# Which Side Chains Suit This Helical Surface of a PTS EIIB Domain?

What does the binder cover? It sits on a mostly helical patch of the target that is greasy in the middle, where methionines cluster, and polar towards one edge, where glutamine, glutamate and asparagine side chains lie. A glycine and a tyrosine border the patch on another side.

What are the two partners? The target is a PTS EIIB type-3 domain-containing protein, from the bacterial system that takes up sugars while phosphorylating them. The binder is a nanobody, numbered here sequentially along its chain, not by an antibody scheme.

Target sequence: MKKIYLFCSAGMSTSMLAQEMQNVADAHGLPLEVKAYSHSKIGDIVEQLHPDCILLGPQVKYLYEETNRRFKETAPVAVIDASDYGMMNGEKVLKTAIKLIKSFKK

Starting nanobody: QVQLAESGGGLVQAGGSLRLSCAASGRTEILQILGWFRQAPGKERDFVAGINLMLRGTYYADSVKGRFTITRDNYKNTLYLQMDSLKPEDTAVYYCKGMWFDAATNRVYHVWGQGTLVTVSS

Predicted starting complex, target first:
């Protein structure tokens, strides 16, 4: 079970995107867990739950450099494309996350 | 249930303009995302423009920025796409899409219109 976690300040929109991604994963029989969390909990959630991919919403893209520096040894970090986030393009965001996981070196 | 119906397609010369309409009916108050997509023959359905009502955001594909404008009329429950400076590569069937989250089922739902053909001649 691979874990793809989304972090942002816009909780309702981020939760909707995570659910759309989960729906796509389930429809394809992929063993993935997609969850949304507040950007304020990045450190706690990553250290407790060890996600395989860390996705930042576009509204918190300013957190990318610090988040990547801190966790790049354990998981890939990326900022979600603003149009994909705003339009709930769960399929494209999920495909991006899977590519990041597959290309990641521990 | 929500239904979407597109209109306004047609034949236009390159450089011309068209305005597409998408009339929403039924339980339209549940819609959270509205957008336009297009599909040229033999190609995948591509995003054109959309509105996120929760974030109050408007989004455009790079290929249409500056030429297309998406707007919404709340009173008529109608989504519009103003298409200016049309190019032959804009030729496609244009589809209206709606999305919403249903808390009772914990799922995201999609609804599509039937499509309207836009042909841009050289």
């Amino acid at each position: 079970m691979k874990k793809i976690y989304l972090f942002c300040s816009a909780g309702m929109s981020t939760s909707m995107l995570a659910q759309e991604m989960q729906n796509v994963a389930d429809a394809h029989g992929l063993p993935l867990e997609v969850k949304a969390y507040s950007h304020s909990k990045i450190g706690d959630i990553v250290e407790q739950l060890h996600p395989d991919c860390i996705l930042l919403g576009p509204q918190v893209k300013y957190l990318y450099e610090e988040t990547n520096r801190r966790f790049k040894e354990t998981a890939p970090v990326a900022v979600i494309d603003a149009s994909d986030y705003g339009m709930m393009n769960g399929e494209k965001v999920l495909k991006t996350a899977i590519k990041l996981i597959k290309s990641f070196k521990k | 249930q929500v239904q979407l119906a597109e209109s306004g397609g047609g034949l236009v010369q390159a450089g011309g303009s068209l305005r597409l309409s998408c009339a929403a009916s039924g339980r339209t108050e549940i819609l959270q995302i509205l957008g336009w997509f297009r599909q040229a023959p033999g190609k995948e359905r591509d995003f054109v423009a959309g509105i996120n009502l929760m974030l109050r955001g408007t989004y455009y594909a790079d290929s249409v920025k500056g030429r297309f404008t998406i707007t919404r009329d709340n009173y008529k429950n109608t989504l519009y796409l103003q298409m200016d400076s049309l190019k032959p590569e804009d030729t496609a069937v244009y589809y209206c899409k709606g999305m919403w989250f249903d808390a009772a089922t914990n799922r995201v739902y999609h609804v599509w219109g039937q499509g309207t053909l836009v042909t841009v001649s050289s």

How does the starting nanobody hold on? In CDR1, binder Ile33 packs against target Met87 and Met88. In CDR2, the side chain of Asn52 hydrogen-bonds to the backbone of target Gly86, Met54 meets target Met16, Leu55 meets target Ser13 and Tyr85, and Tyr59 lies along target Ser83, Gly86 and Met87. CDR3 covers target Met16 and the polar edge, where His110 hydrogen-bonds to target Glu20.

How far can the answers be trusted? Every structure and every effect on binding described here is computed, not measured. Each step is compared with the running best, which changes only when a step is predicted to improve on it.

## Phenylalanine 101 to tyrosine, asparagine 106 to proline

What happens when two CDR3 residues facing the polar edge change together? Phe101 packs on target Met16 and Gln19, and Asn106 hydrogen-bonds to target Gln19.

The pair is computed to be favorable, so both swaps enter the running best. Tyr101 keeps its predecessor's contacts and adds target Ser15, while Pro106 gives up the hydrogen bond and packs on Gln19 instead. Tyrosine probably suits this mixed spot because it is both aromatic and polar, though the step cannot divide the gain between the swaps.

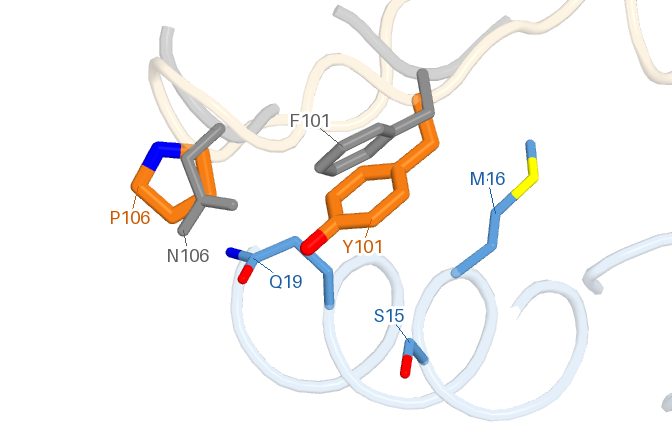
Phenylalanine 101 to tyrosine and asparagine 106 to proline, with the old side chains in gray, the new ones in orange and target Ser15, Met16 and Gln19 in blue. Dashes in these pictures mark polar contacts in a single prediction; the discussion ignores those that don't recur across predictions.

## Leucine 55 to serine, tryptophan 100 to glutamine

Can smaller or more polar side chains serve at these two positions? Leu55, in CDR2, packs on target Ser13 and Tyr85. Trp100, in CDR3, only grazes target Met16.

This step is computed to be strongly unfavorable, and the running best stands. The nanobody is modelled in a different pose, and neither Ser55 nor Gln100 keeps a lasting contact with the target. Serine is likely too small and polar to replace leucine's greasy contact, but the shifted pose blurs the share of each swap.

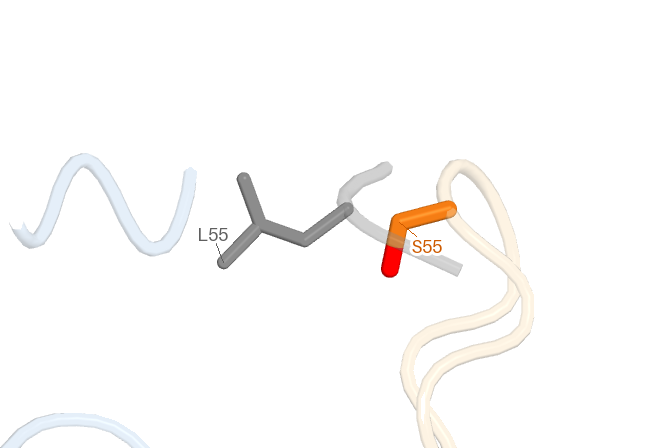
Leucine 55 to serine, with the old binder laid onto the new pose and no target residue close enough to be drawn.

## Methionine 99 to phenylalanine, tyrosine 101 to methionine

What if an aromatic and a methionine nearly trade places in CDR3? Met99 packs on target Met16 and Met88, while Tyr101 rests on target Ser15, Met16 and Gln19.

Together the swaps are computed to be unfavorable, and neither is kept. Phe99 makes only glancing contact with target Met16 and Met87. Met101 holds on to Ser15 and Met16 but loses Gln19, which binder Pro106 also stops touching. The rigid phenylalanine may fit less well among the target's methionines than flexible methionine does.

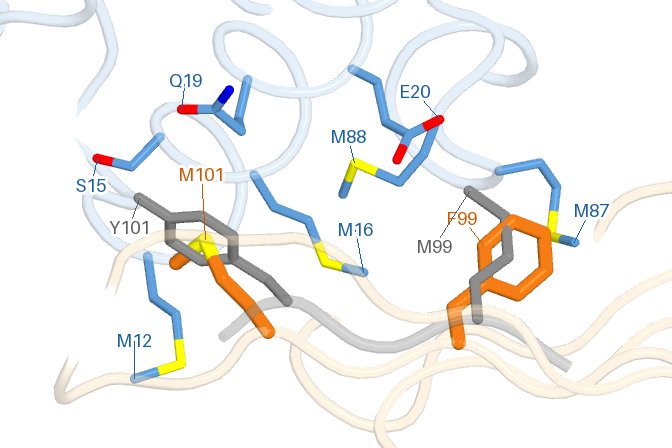
Tyrosine 101 to methionine and methionine 99 to phenylalanine, near target Met12, Ser15, Met16, Gln19, Glu20, Met87 and Met88.

## Leucine 53 to arginine, arginine 107 to tyrosine

Does it matter which side chains sit at the rim of the interface? Leu53, in CDR2, has no lasting contact with the target, and Arg107, in CDR3, just brushes target Gln19 and Asn23.

The answer is computed to be favorable, and both swaps join the running best. Arg53 still touches nothing steadily, but Tyr107 now packs on target Asn23. Nearby, Met99 also reaches target Glu20, and the backbone of Val108 hydrogen-bonds to Asn23. The broad, polar ring of Tyr107 plausibly helps; any part played by Arg53 is not visible in the contacts.

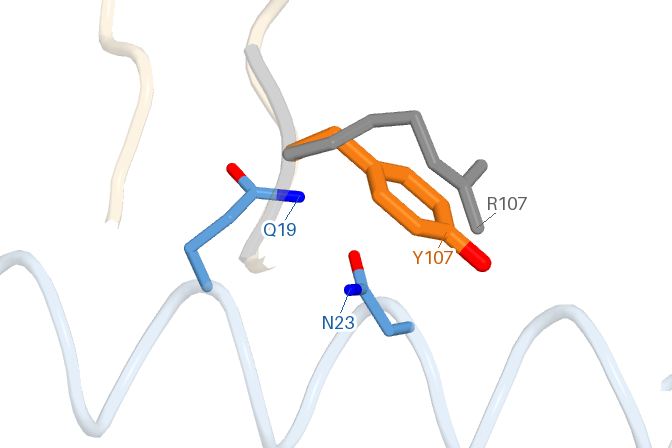
Arginine 107 to tyrosine, near target Gln19 and Asn23.

## Glycine 50 to tyrosine, leucine 55 to isoleucine

Is there room for a large ring at position 50, and can leucine 55 change shape? Gly50, in CDR2, lightly touches target Met87; Leu55 packs on target Ser13 and Tyr85.

The pair is computed to be strongly unfavorable and is dropped. Tyr50 does pack on Met87, but binder Ile33 loses that same methionine as well as target Met16, and Met99 loses Glu20. Ile55 keeps Tyr85 without Ser13. The bulk of Tyr50 may be displacing its neighbours.

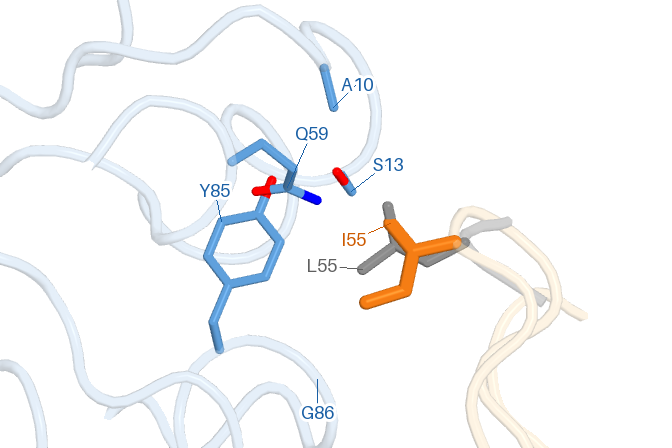
Leucine 55 to isoleucine, near target Ala10, Ser13, Gln59, Tyr85 and Gly86.

## Leucine 34 to aspartate, asparagine 52 to tyrosine

How do a new charge in CDR1 and a larger side chain in CDR2 fare? Leu34 has slight contact with target Met87. Asn52 packs on target Gly86, and its side chain hydrogen-bonds to that residue's backbone.

This combination is computed to be strongly unfavorable, so the running best is unchanged. The complex is no longer placed reliably, and no new contacts can be read from it. An aspartate charge next to a methionine is a poor match, and tyrosine is much larger than asparagine, but which swap does the harm remains open.

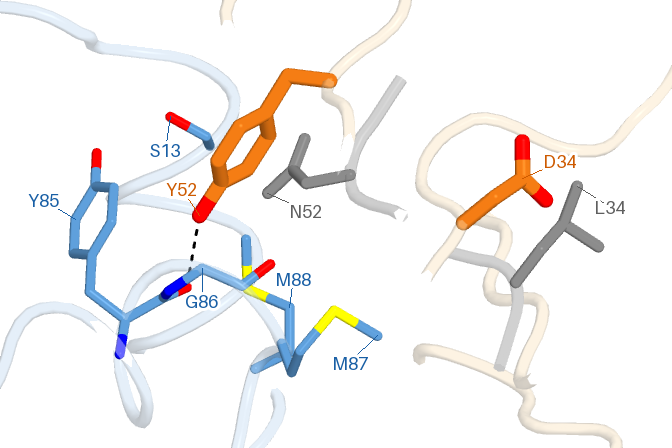
Asparagine 52 to tyrosine and leucine 34 to aspartate, near target Ser13, Tyr85, Gly86, Met87 and Met88.

## Methionine 54 to tyrosine, tyrosine 101 to histidine

Could other ring-bearing side chains cover target Met16? Met54 packs on target Met12, Ser13 and Met16, and Tyr101 on target Ser15, Met16 and Gln19.

Here the change is computed to be strongly unfavorable, and it is set aside. Tyr54 keeps Met12 and Ser13 but loses Met16; His101 keeps only Met16. Binder Tyr59 gains target Ala82, yet Gln32, Pro106 and the backbone of Val108 each lose a contact. Histidine's smaller, more polar ring likely covers less of this surface than tyrosine's.

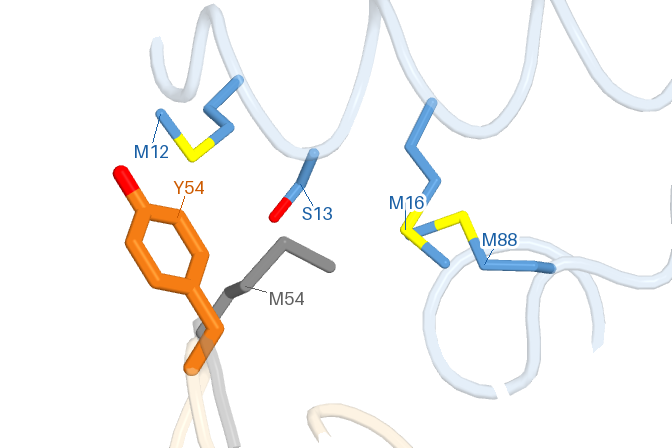
Methionine 54 to tyrosine, near target Met12, Ser13, Met16 and Met88.

## Glycine 50 to valine, tyrosine 107 to glutamine

What do a modest branched side chain and a flexible polar one offer? Gly50 lightly touches target Met87, and Tyr107 packs on target Asn23.

The step is computed to be unfavorable, and both swaps are left behind. Val50 packs on Met87, and Gln107 hydrogen-bonds to Asn23. Binder Phe37 and Tyr101 also gain contacts, with target Met87 and Met12. Against that, Ile33 loses Met16 and Met87, and Gln32 loses Met16. Even valine may crowd this part of the interface.

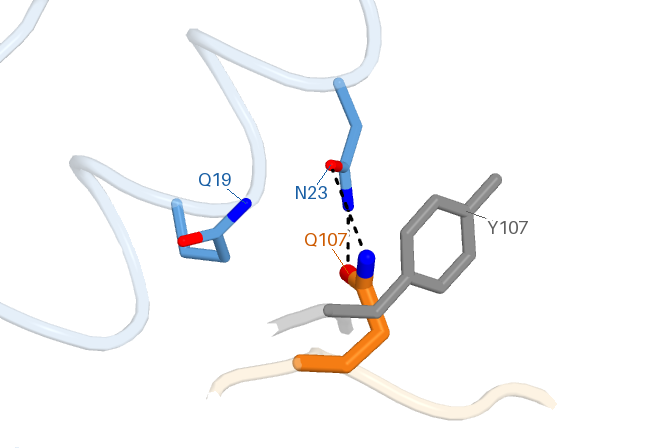
Tyrosine 107 to glutamine, near target Gln19 and Asn23.

## Methionine 54 to aspartate, tyrosine 107 to isoleucine

What if the greasy residue becomes charged and the polar ring becomes greasy? Met54 packs on target Met12, Ser13 and Met16; Tyr107 packs on target Asn23.

That exchange is computed to be strongly unfavorable, and the running best holds. The nanobody is modelled in another pose, with neither Asp54 nor Ile107 in lasting contact with the target. A negative charge is an unlikely substitute for methionine beside the target's own methionines.

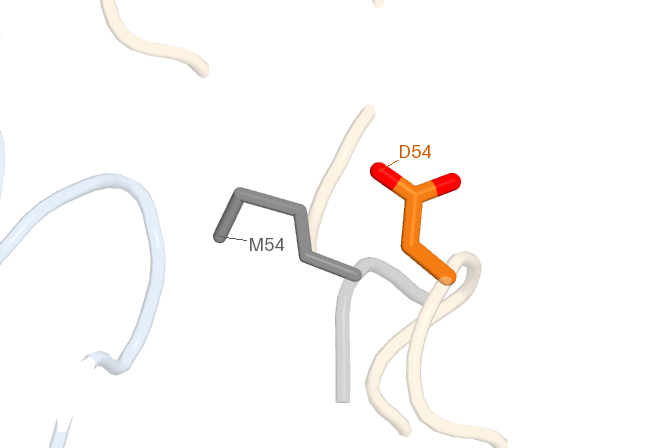
Methionine 54 to aspartate, with the old binder laid onto the new pose and no target residue close enough to be drawn.

## Tyrosine 59 to phenylalanine, tyrosine 101 to glutamate

Are the hydroxyl of one tyrosine and the ring of another needed? Tyr59 packs on target Ser83, Gly86 and Met87, and Tyr101 on target Ser15, Met16 and Gln19.

Losing both is computed to be strongly unfavorable, so neither swap is carried forward. Phe59 keeps its predecessor's contacts and adds target Ala82. Glu101 keeps Met16 and Gln19 but not Ser15, while Ile33 and Met99 each lose a contact. Glutamate's charge probably sits badly against Met16, although the close match at position 59 leaves the size of the drop only partly explained.

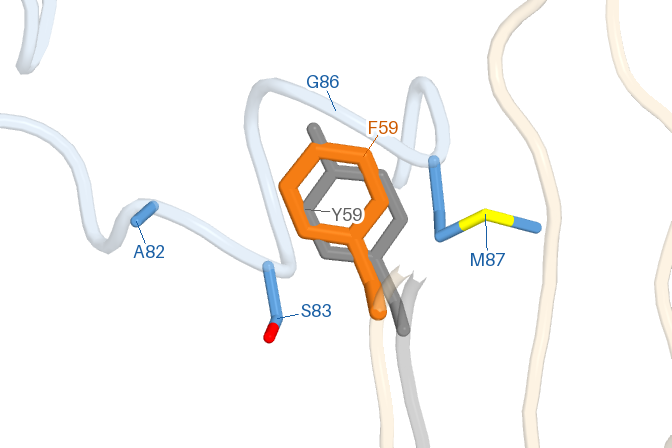
Tyrosine 59 to phenylalanine, near target Ala82, Ser83, Gly86 and Met87.

## Glycine 50 to asparagine, tyrosine 59 to phenylalanine

Can a polar side chain at position 50 work beside phenylalanine 59? Gly50 lightly touches target Met87; Tyr59 packs on target Ser83, Gly86 and Met87.

The two swaps are computed to be strongly unfavorable, and the running best keeps its glycine and tyrosine. Asn50 hydrogen-bonds through its side chain to the backbone of target Gly86, but Asn52 no longer packs there. Phe59 is left with Gly86 alone, and Ile33 loses Met87. The added side chain may be disturbing its neighbours, so that one new hydrogen bond does not make up for the rest.

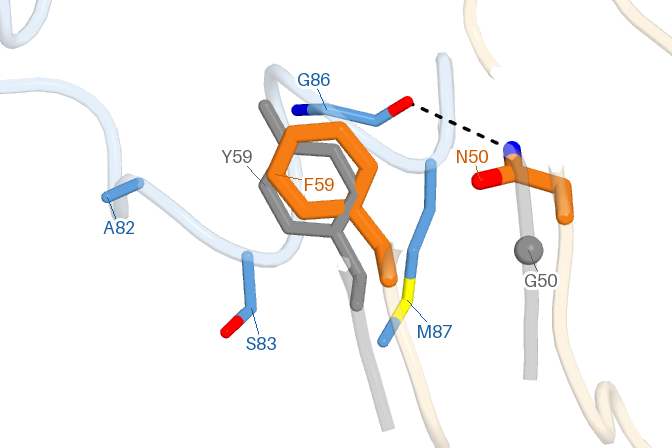
Tyrosine 59 to phenylalanine and glycine 50 to asparagine, near target Ala82, Ser83, Gly86 and Met87.

## Tyrosine 59 to leucine, proline 106 to isoleucine

Can branched aliphatic side chains stand in for a ring and a proline? Tyr59 packs on target Ser83, Gly86 and Met87, and Pro106 packs on target Gln19.

Such a replacement is computed to be strongly unfavorable and goes no further. Leu59 keeps Gly86 and Met87 but loses Ser83, and Ile106 barely reaches Gln19. The Val108 backbone also loses its hydrogen bond to target Asn23. Leucine has neither tyrosine's flat ring nor its hydroxyl, a likely part of the loss.

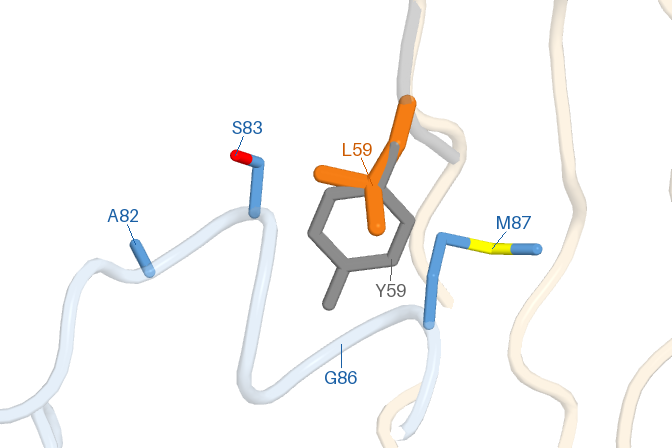
Tyrosine 59 to leucine, near target Ala82, Ser83, Gly86 and Met87.

## Leucine 55 to proline, tyrosine 101 to alanine

What remains when one side chain stiffens and another shrinks? Leu55 packs on target Ser13 and Tyr85, and Tyr101 on target Ser15, Met16 and Gln19.

The result is computed to be strongly unfavorable, and both originals stay. Pro55 keeps only Tyr85, Ala101 keeps only Met16, and neighbouring Met54 loses Met12 and Ser13. Alanine is probably too small to span the surface that tyrosine covers.

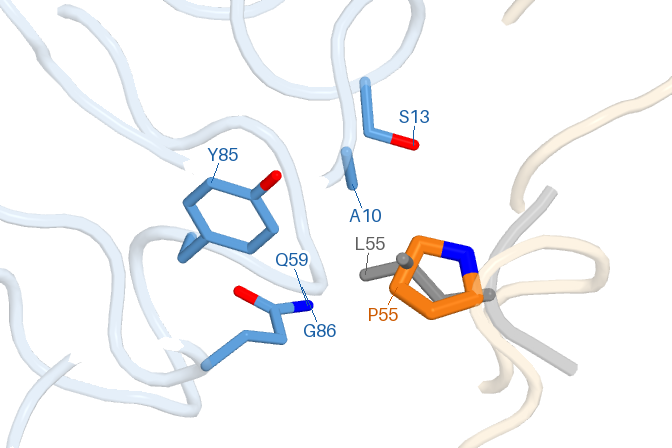
Leucine 55 to proline, near target Ala10, Ser13, Gln59, Tyr85 and Gly86.

## Glycine 50 to leucine, methionine 99 to valine

Could greasy bulk be moved from position 99 to position 50? Gly50 lightly touches target Met87, whereas Met99 packs on target Met16, Glu20 and Met88.

The move is computed to be strongly unfavorable, and the running best does not change. Leu50 packs on target Gly86 and Met87, and framework residues Phe37 and Phe47, along with Lys97, gain contacts. Val99, however, only skims Met87 and Met88, and Gln32, Ile33 and Asn52 each lose a contact. Valine is likely too short to do methionine's work.

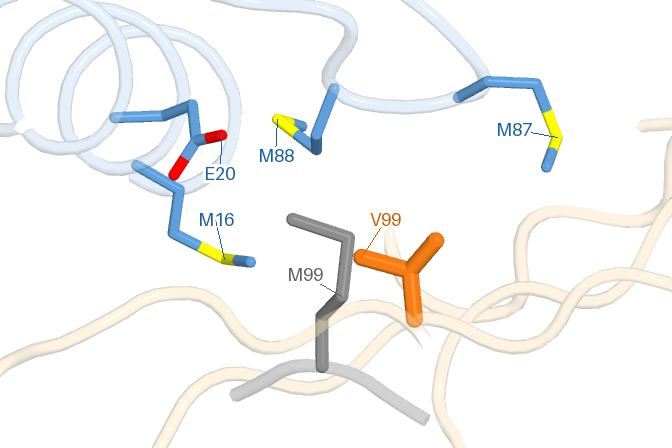
Methionine 99 to valine, near target Met16, Glu20, Met87 and Met88.

## Arginine 53 to leucine, proline 106 to glycine

What if position 53 returns to leucine while proline 106 loses its side chain? Arg53 has no lasting contact with the target, and Pro106 packs on target Gln19.

This step is computed to be strongly unfavorable, so arginine and proline remain. Leu53 also touches nothing steadily, and Gly106 scarcely meets Gln19. Gln32, Met99 and Tyr101 each lose a contact. Glycine simply has less to pack with, and its flexibility may loosen the loop; the contacts say nothing clear about position 53.

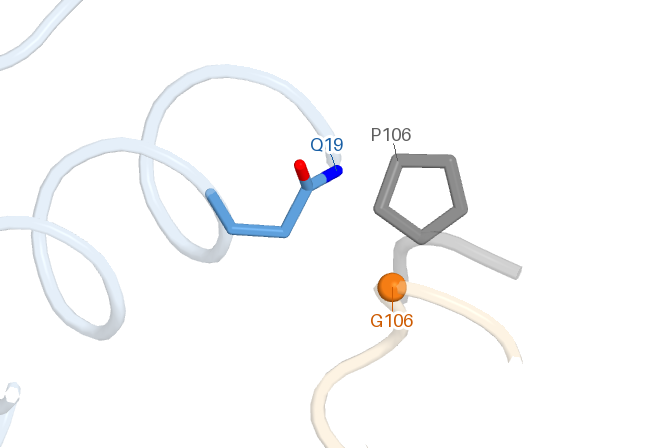
Proline 106 to glycine, near target Gln19.

## Asparagine 52 to aspartate, valine 108 to leucine

Do two close relatives of the original side chains serve as well? The side chain of Asn52 hydrogen-bonds to the backbone of target Gly86 and packs on it. Val108 packs on target Met16, Gln19 and Glu20, and its backbone hydrogen-bonds to target Asn23.

The pair is computed to be strongly unfavorable and is not adopted. The complex cannot be placed reliably, so its contacts give no explanation. Aspartate's added charge is a possible cause, but the effect of leucine cannot be separated from it.

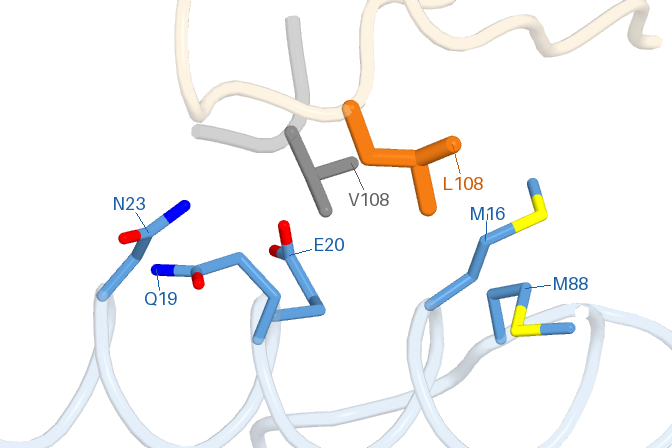
Valine 108 to leucine, near target Met16, Gln19, Glu20, Asn23 and Met88.

## Leucine 34 to tyrosine, tyrosine 101 to glutamate

How does glutamate 101 fare with a larger residue in CDR1? Leu34 has slight contact with target Met87, and Tyr101 packs on target Ser15, Met16 and Gln19.

Again the change is computed to be strongly unfavorable, and the running best survives. Tyr34 touches Met87 no more firmly than leucine did, and Glu101 keeps only Met16. Tyr59 gains target Ala82, while Gln32, Met54 and Met99 each lose a contact. As before, a charge is a doubtful replacement for an aromatic ring at position 101.

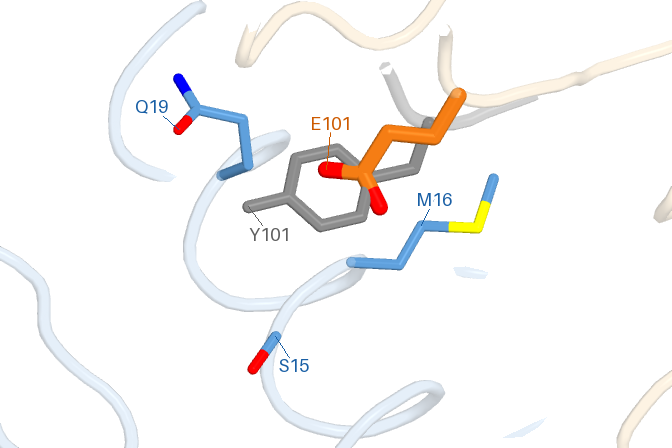
Tyrosine 101 to glutamate, near target Ser15, Met16 and Gln19.

## The resulting design

Which nanobody comes out ahead? It is the starting one with four swaps: leucine 53 to arginine, phenylalanine 101 to tyrosine, asparagine 106 to proline and arginine 107 to tyrosine. Compared with the start, it is computed to be strongly favorable, and its interface is modelled with confidence.

Final nanobody: QVQLAESGGGLVQAGGSLRLSCAASGRTEILQILGWFRQAPGKERDFVAGINRMLRGTYYADSVKGRFTITRDNYKNTLYLQMDSLKPEDTAVYYCKGMWYDAATPYVYHVWGQGTLVTVSS

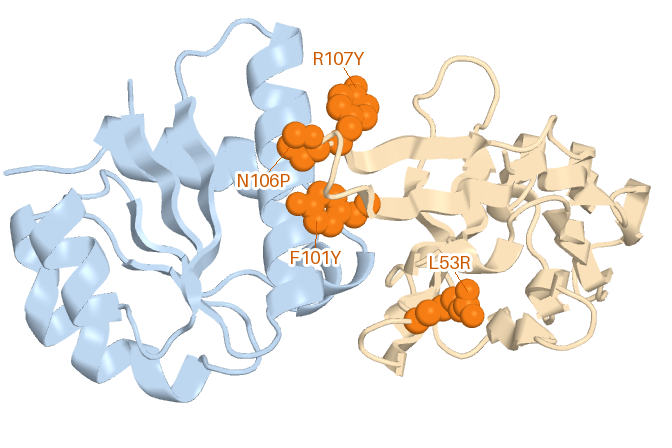
The whole final complex, with the target in pale blue, the binder in pale orange and the side chains that differ from the start as orange spheres.

## What this target wants from a binder

Which positions carry the interface, and what do they need? The predictions favor a greasy core around target Met16, Met87 and Met88, served by binder Ile33, Met54 and Met99. At 54 and 99, flexible methionine is preferred to every replacement tried. Leu55 also looks well matched to Ser13 and Tyr85, since serine, isoleucine and proline each keep less of that contact.

Where do rings belong? Tyrosine is favored at 101, where methionine, histidine, alanine and glutamate all appear in losing pairs and all cover less of the target. Tyrosine is favored at 59 too, though phenylalanine can keep its contacts, so the reason is less clear. At 107, tyrosine packs on Asn23; glutamine finds a hydrogen bond there, yet its pair still loses.

What about the polar features? Asn52, bonded to the backbone of Gly86, is best left alone, as are Pro106 beside Gln19 and Val108 beside Glu20 and Asn23. The benefit of Arg53 is unexplained.

What should be avoided? The predictions speak against negative charge at 34, 52, 54 and 101, and against any side chain at position 50, where tyrosine, valine, asparagine and leucine each gain a contact while neighbours lose theirs. Since swaps are always made in pairs, these are leanings for single positions, not proof.